The target is a ricin B lectin domain-containing protein from Suillus, and the binder is an 88-residue minibinder.

Target sequence: MSIVPWDGVYRIQNVAYPQQKIGLQDAIVVGRHEDSVDPCIEWEIKAKSVGDNSKITIQSESYNYVGADSEKVVYTTTPYEWNVSYREVGRWIIQDPTSGLLMYLPNSNDGTEVKVTRDGAGEVSYWRFIPVRPPSN

Starting binder sequence: NEELKKQSEKGEKYYDKFLDEVKEIKSDLEDYVEEAKEDADSFHAAAMILFELFLESKKNPKIKKILEKHEDKIEKIIEEYEKEKASQ

Backbone model:
């Protein structure tokens, strides 16, 4: 199959904590509840390569990116390519290709910082990509 | 306006029917499907779910059979998605 549907606007949901989507609180990348004030949970995804291992960028409406620096997830002006790997329907991992570390959420609290871990911690390290709008012009 | 409404309704029809087949096969996807229905762009959401199902079909023969059974509908969804994407 040659179709590549990554490009678009998504909510990126944690599988272990489905109420949490990747969002922003005070310019920190956090697990955010949808009913929070100004949750910033919609991200423009663009694919650089595609398959069951894909390279993507994750960009906000403010044209900043989810990135990684010194084993931290950061909100930055510099485009960053994450390696996303398919595991099963509705379960992807998001890996920093530089460190090999996986994005995860340590708990279900609104505003908990998205972190990276060396040891895949099961469901807390799995994500769903829920499309919400087509790509921006 | 009328054309946009017709395209949306067409996409919703294929999406709903496709999702019903997925629900019957793998009940642990019900939450994923219901979440996608609430906020999904009709052709893009269908295309993304289809992409994941093609990846899953490499290891799940039941899903592979469903995809083969609905080949004509799937090709139509792909055509509409690519058409929508090209007009961006």
């Amino acid at each position: 199959m040659s179709i590549v549907p990554w490009d678009g606007v998504y909510r990126i949901q944690n599988v272990a904590y489905p109420q949490q989507k990747i969002g922003l609180q005070d310019a920190i990348v956090v697990g955010r509840h949808e009913d929070s004030v100004d949750p910033c949970i919609e991200w423009e995804i663009k694919a650089k390569s595609v398959g069951d291992n894909s390279k993507i960028t994750i960009q906000s409406e403010s044209y900043n990116y989810v990135g990684a620096d010194s084993e931290k997830v950061v909100y930055t002006t510099t485009p960053y390519e994450w390696n996303v790997s398919y595991r099963e329907v509705g379960r992807w991992i998001i890996q920093d290709p530089t460190s090999g570390l996986l994005m995860y959420l340590p708990n279900s609290n609104d505003g908990t910082e998205v972190k990276v871990t060396r040891d895949g911690a099961g469901e807390v390290s799995y994500w769903r990509f829920i499309p919400v709008r087509p790509p921006s012009n | 306006n009328e054309e946009l409404k017709k395209q949306s309704e067409k996409g919703e029809k294929y999406y709903d029917k496709f999702l019903d087949e997925v629900k019957e096969i793998k009940s642990d996807l019900e939450d994923y499907v219901e979440e996608a229905k609430e906020d999904a762009d009709s052709f893009h959401a269908a295309a993304m779910i289809l992409f994941e199902l093609f990846l899953e079909s490499k290891k799940n023969p039941k899903i592979k059979k469903i995809l083969e059974k609905h080949e004509d509908k799937i090709e139509k969804i792909i055509e509409e998605y690519e058409k929508e994407k090209a007009s961006q």

Everything below, structures and outcomes alike, is computed by a structural model: plausible, but not verified by experiment.

### Tyr32His and His44Met

The starting design is the first parent. On binder helix 2, Tyr32 packs against target Val89, Gly90 and Arg128. On helix 3, His44 lies against target Pro5, Gly8, Tyr10 and Pro131, and its side chain hydrogen-bonds to Tyr10 and to the backbone of Pro5 and Asp7. The mutations give Tyr32His and His44Met.

The mutant is predicted to bind worse, so the parent stays. Its modelled position is too uncertain to list new contacts. One plausible factor is that methionine cannot replace histidine's hydrogen bonds, but the two mutations are not separated.

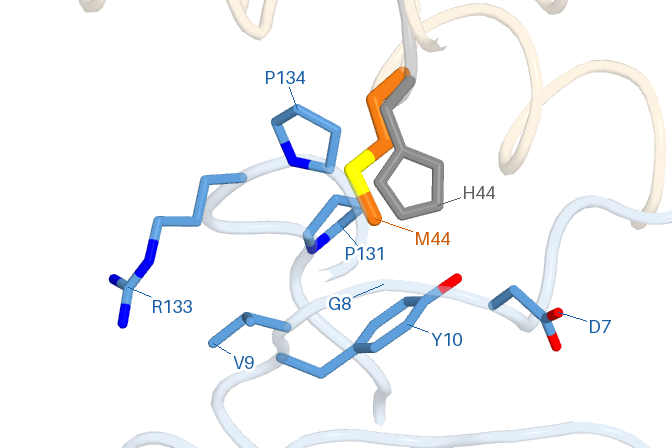
Binder His44Met near target Tyr10, Pro131 and Arg133, with the old side chain gray, the new one orange and the target's residues blue. Only one of the repeated predictions is pictured each time, with dashes for its possible hydrogen bonds; the text follows the consensus of the predictions, so the two can differ.

### His44Phe and Ala45Val

Both mutations are on helix 3. His44 has the polar and packing contacts just described, while its neighbor Ala45 only grazes target Pro131. Here they become phenylalanine and valine.

The mutant is predicted to stabilize the complex and becomes the parent. Phe44 gives up the hydrogen bonds but packs against target Gly8, Tyr10, Pro131, Val132, Arg133 and Pro134, and Val45 packs on Pro131. Elsewhere, binder Lys26, Asp28 and Asp31 gain salt bridges to target Glu88, Arg91 and Arg128. The broad, nonpolar ring of Phe44 probably suits this proline-rich surface, though Val45 may share the benefit.

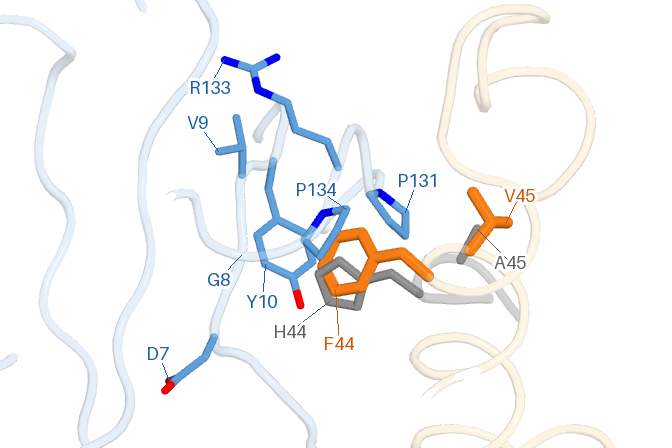
Binder His44Phe and Ala45Val beside target Tyr10, Pro131, Arg133 and Pro134.

### Phe51Ile and Leu55Arg

Farther along helix 3, Phe51 packs against target Pro5, Trp6, Val50 and Trp92. One turn on, Leu55 touches Gly51, Asp52, Tyr86 and Trp92. The mutations replace them with isoleucine and arginine.

Predicted affinity decreases greatly, and the parent is kept. No reliable new contacts can be read from the model. Arginine puts a charge where leucine packs against aromatic residues, a likely burden, but the loss of the Phe51 ring could matter as well.

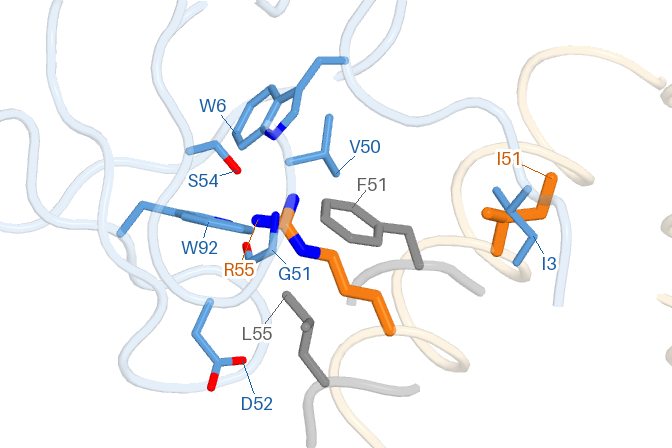
Binder Phe51Ile and Leu55Arg, with the mutant laid onto the earlier design's pose, near target Trp6, Val50, Asp52 and Trp92.

### Glu35Asp, Phe51Leu, Glu56Tyr and Lys58Ala

Glu35, on helix 2, forms a salt bridge with target Lys21, hydrogen-bonds to Gln13 and packs on Ile130, though it also sits near like-charged Glu34. On helix 3, Phe51 fills the Trp6 and Trp92 region, Glu56 hydrogen-bonds to Tyr86 and packs on Val89, and Lys58 forms a salt bridge with Asp52. These become aspartate, leucine, tyrosine and alanine.

The mutant is far inferior by the score, leaving the parent in place. Its pose is too uncertain to show what replaces the old contacts. Removing the positive charge of Lys58 must cost its salt bridge to Asp52, but the share of each mutation is unknown.

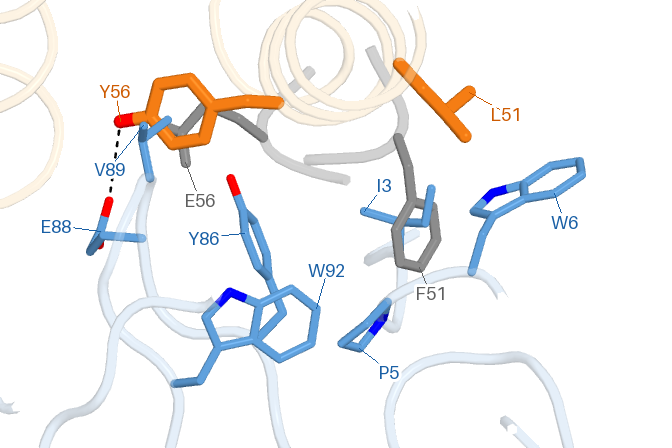
Binder Phe51Leu and Glu56Tyr near target Trp6, Tyr86, Val89 and Trp92.

### Met48Gly

Met48 sits on helix 3 between Phe44 and Phe51, packing against target Trp6, Tyr10 and Pro131. Glycine removes its side chain.

The predicted effect is neutral, and the parent is retained. Gly48 only just reaches Pro131, and Phe51 loses its contact with Pro5. In return, binder Ala47 packs on Val4 and the backbone of Glu56 hydrogen-bonds to Tyr86. These small gains may offset the lost methionine packing.

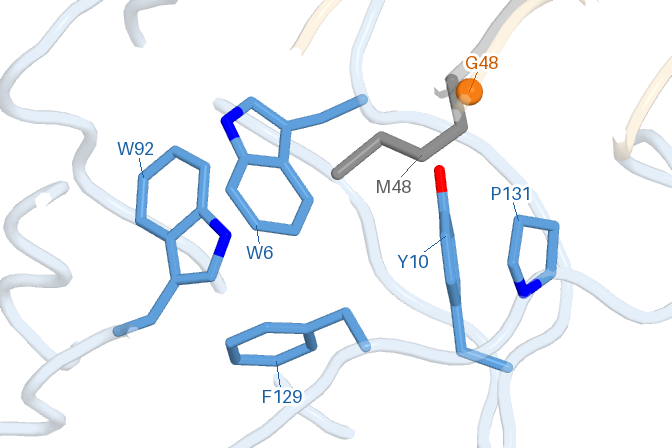
Binder Met48Gly near target Trp6, Tyr10, Trp92 and Pro131.

### Lys26Leu

Lys26 lies in the loop between helices 1 and 2, where it forms a salt bridge with target Glu88. The mutation makes it leucine.

The mutant is predicted to bind worse, so Lys26 remains in the parent. Leu26 has no steady target contact. The salt bridges from binder Asp28 to Arg91 and Asp31 to Arg128 also disappear, while Asp41 gains packing on Arg133. The likeliest reason is charge: leucine cannot pair with Glu88.

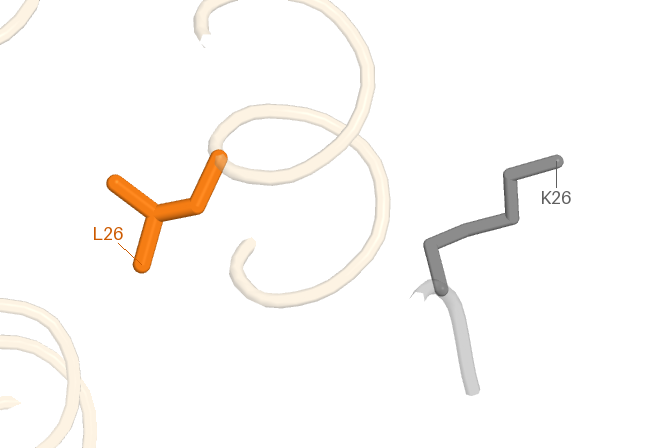
Binder Lys26Leu, with the old binder laid onto the new pose; no target residue is close enough to be drawn.

### Ser27Pro

Ser27 is next in the same loop and has no steady contact with the target. The mutation puts proline there.

By the score this mutant is superior, and Ser27Pro joins the parent. Pro27 does not touch the target either, and the salt bridge between binder Asp31 and target Arg128 is lost. The listed contacts therefore do not explain the gain.

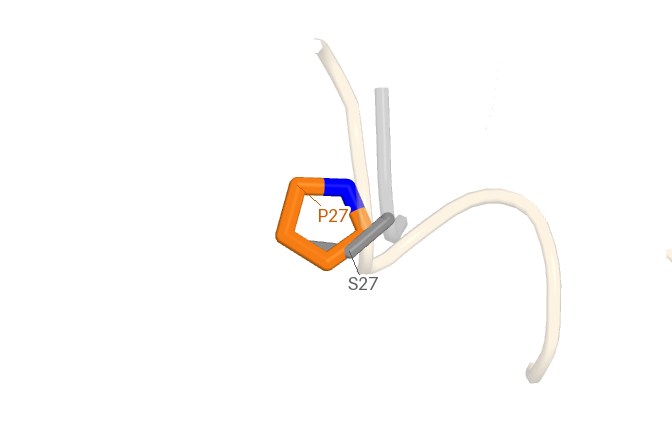
Binder Ser27Pro in the loop between helices 1 and 2; no target residue is close enough to be drawn.

### Ala40Asp, Glu56Arg, Glu82Asp and Ala86Lys

On helix 3, Ala40 packs on target Val132, while Glu56 hydrogen-bonds to Tyr86 and packs on Val89. Glu82 and Ala86, both on helix 4, have no steady target contact. The mutations are to aspartate, arginine, aspartate and lysine.

The mutant is predicted to destabilize the complex strongly, and the parent does not change. Its new contacts cannot be assigned with confidence. Placing charged aspartate where alanine meets nonpolar Val132 is one likely problem; reversing the charge at position 56 is another candidate.

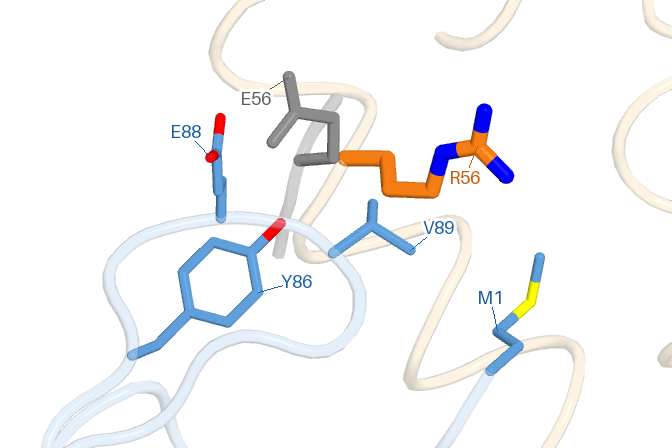
Binder Glu56Arg near target Met1, Tyr86, Glu88 and Val89.

### Ala36Lys, Met48Tyr, Phe51Leu and Tyr81Phe

Ala36, on helix 2, lies at the edge of target Ile130 and Pro131. Met48 and Phe51 hold their helix 3 positions against Trp6 and its neighbors, and Tyr81, on helix 4, makes only marginal contacts with Val4, Asp7, Pro134 and Pro135. They become lysine, tyrosine, leucine and phenylalanine.

Predicted affinity decreases, and none of the four is carried forward. Tyr48 packs well, on Trp6, Tyr10, Phe129 and Pro131, but Leu51 keeps only Trp6 and Val50, and Phe81 has no steady contact. The smaller, nonaromatic Leu51 probably fills its site less well, although the other mutations may contribute.

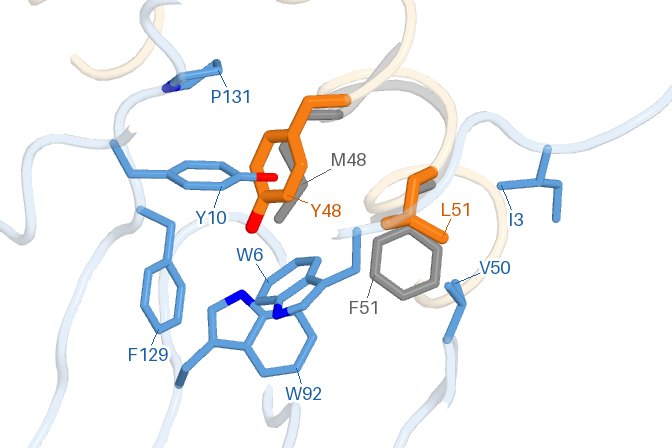
Binder Met48Tyr and Phe51Leu near target Trp6, Tyr10, Val50, Trp92 and Pro131.

### Glu35Tyr

Glu35 still pairs with target Lys21, hydrogen-bonds to Gln13 and packs on Ile130 from helix 2. This single mutation makes it tyrosine.

The mutant is predicted to bind worse, and the parent keeps Glu35. Tyr35 hydrogen-bonds to Glu34 and still packs on Ile130, but neighboring Tyr32 loses its hydrogen bond to the backbone of Phe129. Neutral tyrosine cannot replace the salt bridge to Lys21, which likely counts against it in this pose.

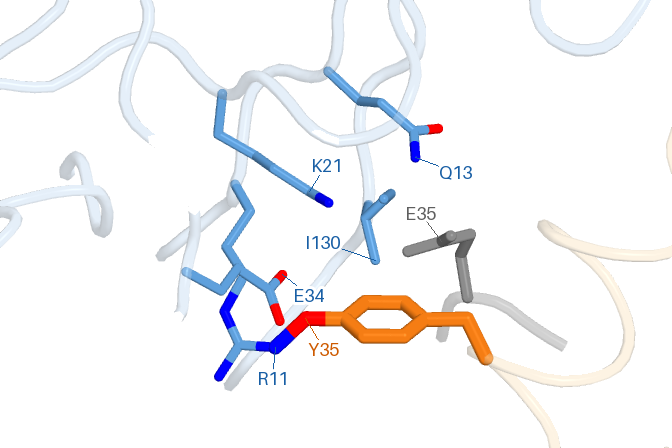
Binder Glu35Tyr near target Arg11, Gln13, Lys21, Glu34 and Ile130.

### Tyr32Leu, Glu35Tyr, Met48Thr and Glu84Val

On helix 2, Tyr32 packs on target Gly90 and Ile130 and bonds to the backbone of Phe129, while Glu35 has the contacts just described. Met48 packs on Trp6, Tyr10 and Pro131, and Glu84, on helix 4, merely brushes Pro134. The mutant carries leucine, tyrosine, threonine and valine instead.

It is predicted to stabilize the complex, and all four mutations enter the parent. The binder shifts on the target: Leu32, Tyr35 and Val84 have no steady contact, and Thr48 keeps only Pro131. On helix 1, Ser8 now hydrogen-bonds to Glu42 and Arg133 and packs on Val132. The new placement may explain the gain, but no single mutation can be credited.

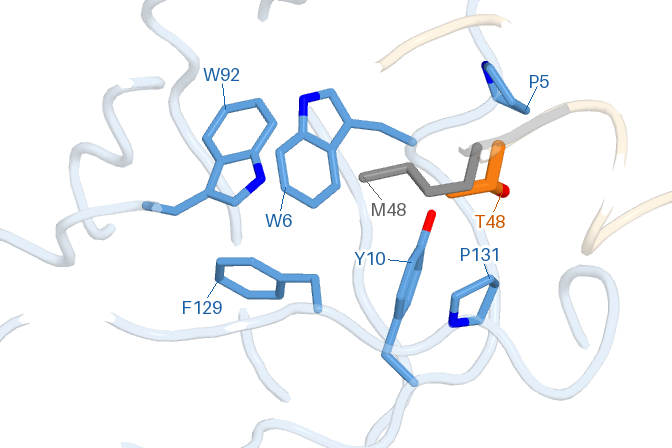
Binder Met48Thr near target Trp6, Tyr10, Trp92 and Pro131.

### Lys5Ile and Phe44Ile

Lys5, on helix 1, comes only marginally near target Arg11. Phe44 packs broadly on Asp7, Gly8, Tyr10, Pro131, Arg133 and Pro134. Both become isoleucine.

The predicted loss is large, and the parent stands. Ile5 has no steady contact, Ile44 keeps only Pro131, Arg133 and Pro134, and Ser8 loses its contacts with Glu42, Val132 and Arg133. Isoleucine lacks the aromatic ring of Phe44, a likely part of the loss, but Lys5Ile is not isolated.

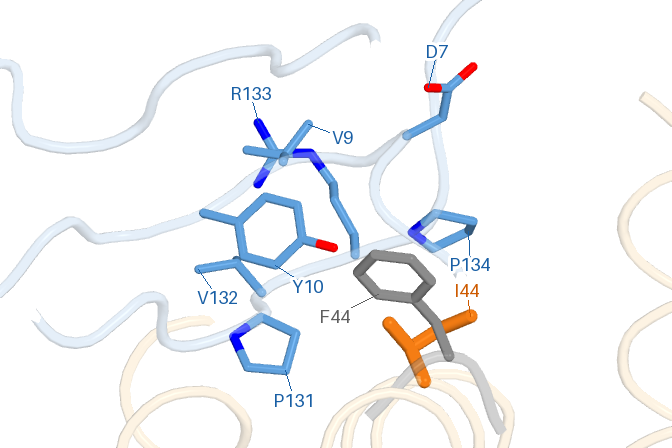
Binder Phe44Ile near target Asp7, Tyr10, Pro131, Arg133 and Pro134.

### Tyr14Phe, Asp41Asn, Val45Ala and Thr48Gly

Tyr14, on helix 1, has no steady target contact. On helix 3, Asp41 packs on target Arg133, while Val45 and Thr48 pack on Pro131. The replacements are phenylalanine, asparagine, alanine and glycine.

This mutant is inferior by the score and is not carried forward. Asn41 and Ala45 keep their partners, but Gly48 loses Pro131, and Ser8 no longer contacts Val132 or Arg133. Neutral asparagine may suit positively charged Arg133 less well than aspartate, though the effects remain entangled.

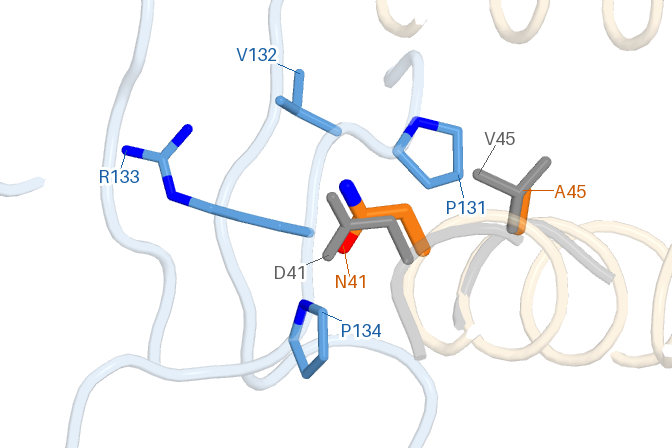
Binder Asp41Asn and Val45Ala near target Pro131, Val132, Arg133 and Pro134.

### Leu50Phe

Leu50 is on helix 3 but has no steady contact with the target. The mutation makes it phenylalanine.

The complex is predicted to be less stable, so Leu50 stays. Phe50 makes no steady target contact either, and no other contact change accounts for the result.

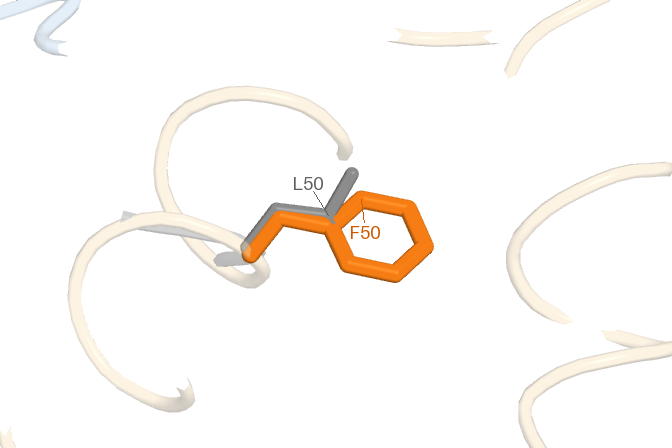
Binder Leu50Phe on helix 3; no target residue is close enough to be drawn.

### Lys5Trp

Lys5 again has only a marginal approach to target Arg11. Here it alone is changed, to tryptophan.

Predicted affinity decreases sharply, and the parent keeps Lys5. Trp5 has no steady contact, and the binder shifts. Asp28 gains a salt bridge with Arg91, but Ser8 loses Glu42, Val132 and Arg133. The large, nonpolar side chain may disfavor the parent's placement, even though Lys5 itself contributes little direct contact.

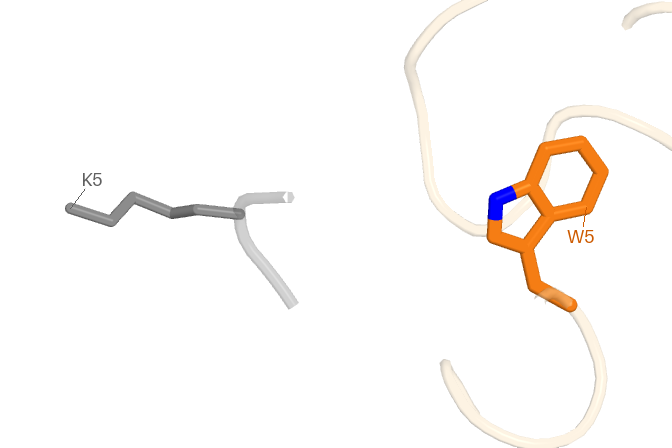
Binder Lys5Trp, with the old binder laid onto the new pose; no target residue is close enough to be drawn.

### Leu55Met

Leu55, on helix 3, packs against target Gly51, Asp52, Tyr86 and Trp92. The mutation swaps it for methionine.

The score barely separates mutant and parent, and the parent is retained. Met55 keeps Asp52 and Tyr86 but loses Gly51 and Trp92; binder Phe54 gains Ile3 while Phe51 loses Val4. Methionine is also nonpolar, which probably explains the tolerance.

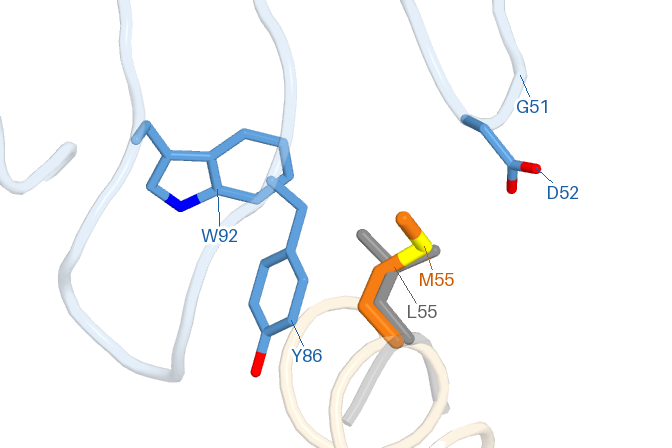
Binder Leu55Met near target Gly51, Asp52, Tyr86 and Trp92.

### Glu9Lys, Phe44His, Val45Ala and Thr48Met

Glu9, on helix 1, sits near like-charged target Glu34. On helix 3, Phe44 covers Tyr10, Pro131 and Pro134, while Val45 and Thr48 pack on Pro131. These become lysine, histidine, alanine and methionine.

The mutant is predicted to bind far worse, and the parent is unchanged. His44 hydrogen-bonds to Tyr10 and the backbone of Arg133, and Met48 reaches Trp6, Tyr10, Trp92 and Pro131. Yet the binder shifts, and Ser8 loses all its listed contacts. Polar His44 no longer packs on Pro134, a possible weakness, but the four effects cannot be separated.

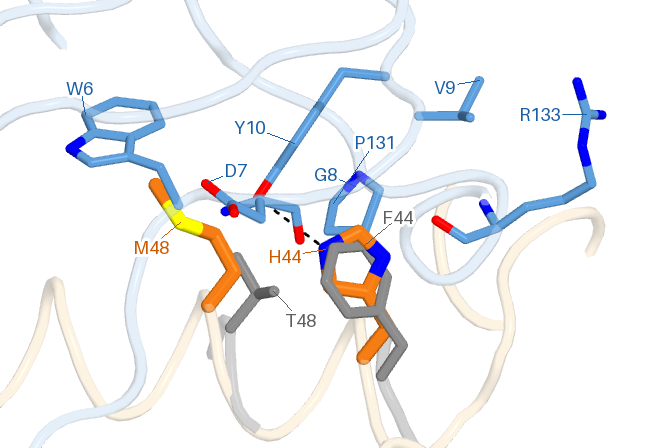
Binder Phe44His and Thr48Met near target Trp6, Tyr10, Pro131 and Arg133.

### The overall best and what the target wants

The overall best is the mutant that brought in Tyr32Leu, Glu35Tyr, Met48Thr and Glu84Val, on top of His44Phe, Ala45Val and Ser27Pro. It is predicted to bind far better than the starting design.

Final binder sequence: NEELKKQSEKGEKYYDKFLDEVKEIKPDLEDLVEYAKEDADSFFVAATILFELFLESKKNPKIKKILEKHEDKIEKIIEEYEKVKASQ

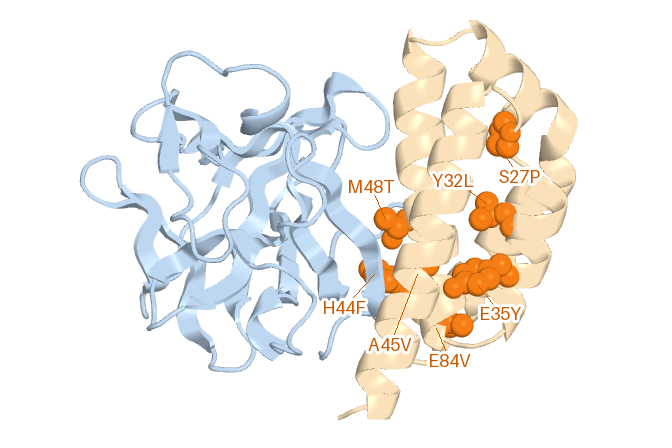
The whole final complex, with the target pale blue, the binder pale orange and the side chains that differ from the start shown as orange spheres.

The predictions favor a nonpolar helix 3 face. Position 44 wants a broad aromatic side chain against target Tyr10, Pro131 and Pro134; methionine, isoleucine and histidine all appear in losing mutants, though never alone. Phenylalanine at 51 suits the pocket around Trp6, Val50 and Trp92, and its isoleucine and leucine replacements also lose only in company. Position 55 accepts leucine or methionine; arginine there is best avoided. Position 48 is more forgiving, since glycine alone was neutral in the earlier pose.

Polar contacts matter at the edges. Glu52 and Glu56 hydrogen-bond to Trp92 and Tyr86, and keeping Glu56 is the cautious choice. On helix 1, Ser8 bonds to Glu42 and Arg133, while Glu12 forms salt bridges with Arg11 and Lys21. That may be why Glu35 matters in the earlier pose yet can be tyrosine in the final one.

Positions without firm contacts still need care: Lys5Trp and Leu50Phe each lose alone, while Ser27Pro helps. Avoid bulky changes at 5 and 50, and charges placed against the nonpolar surface.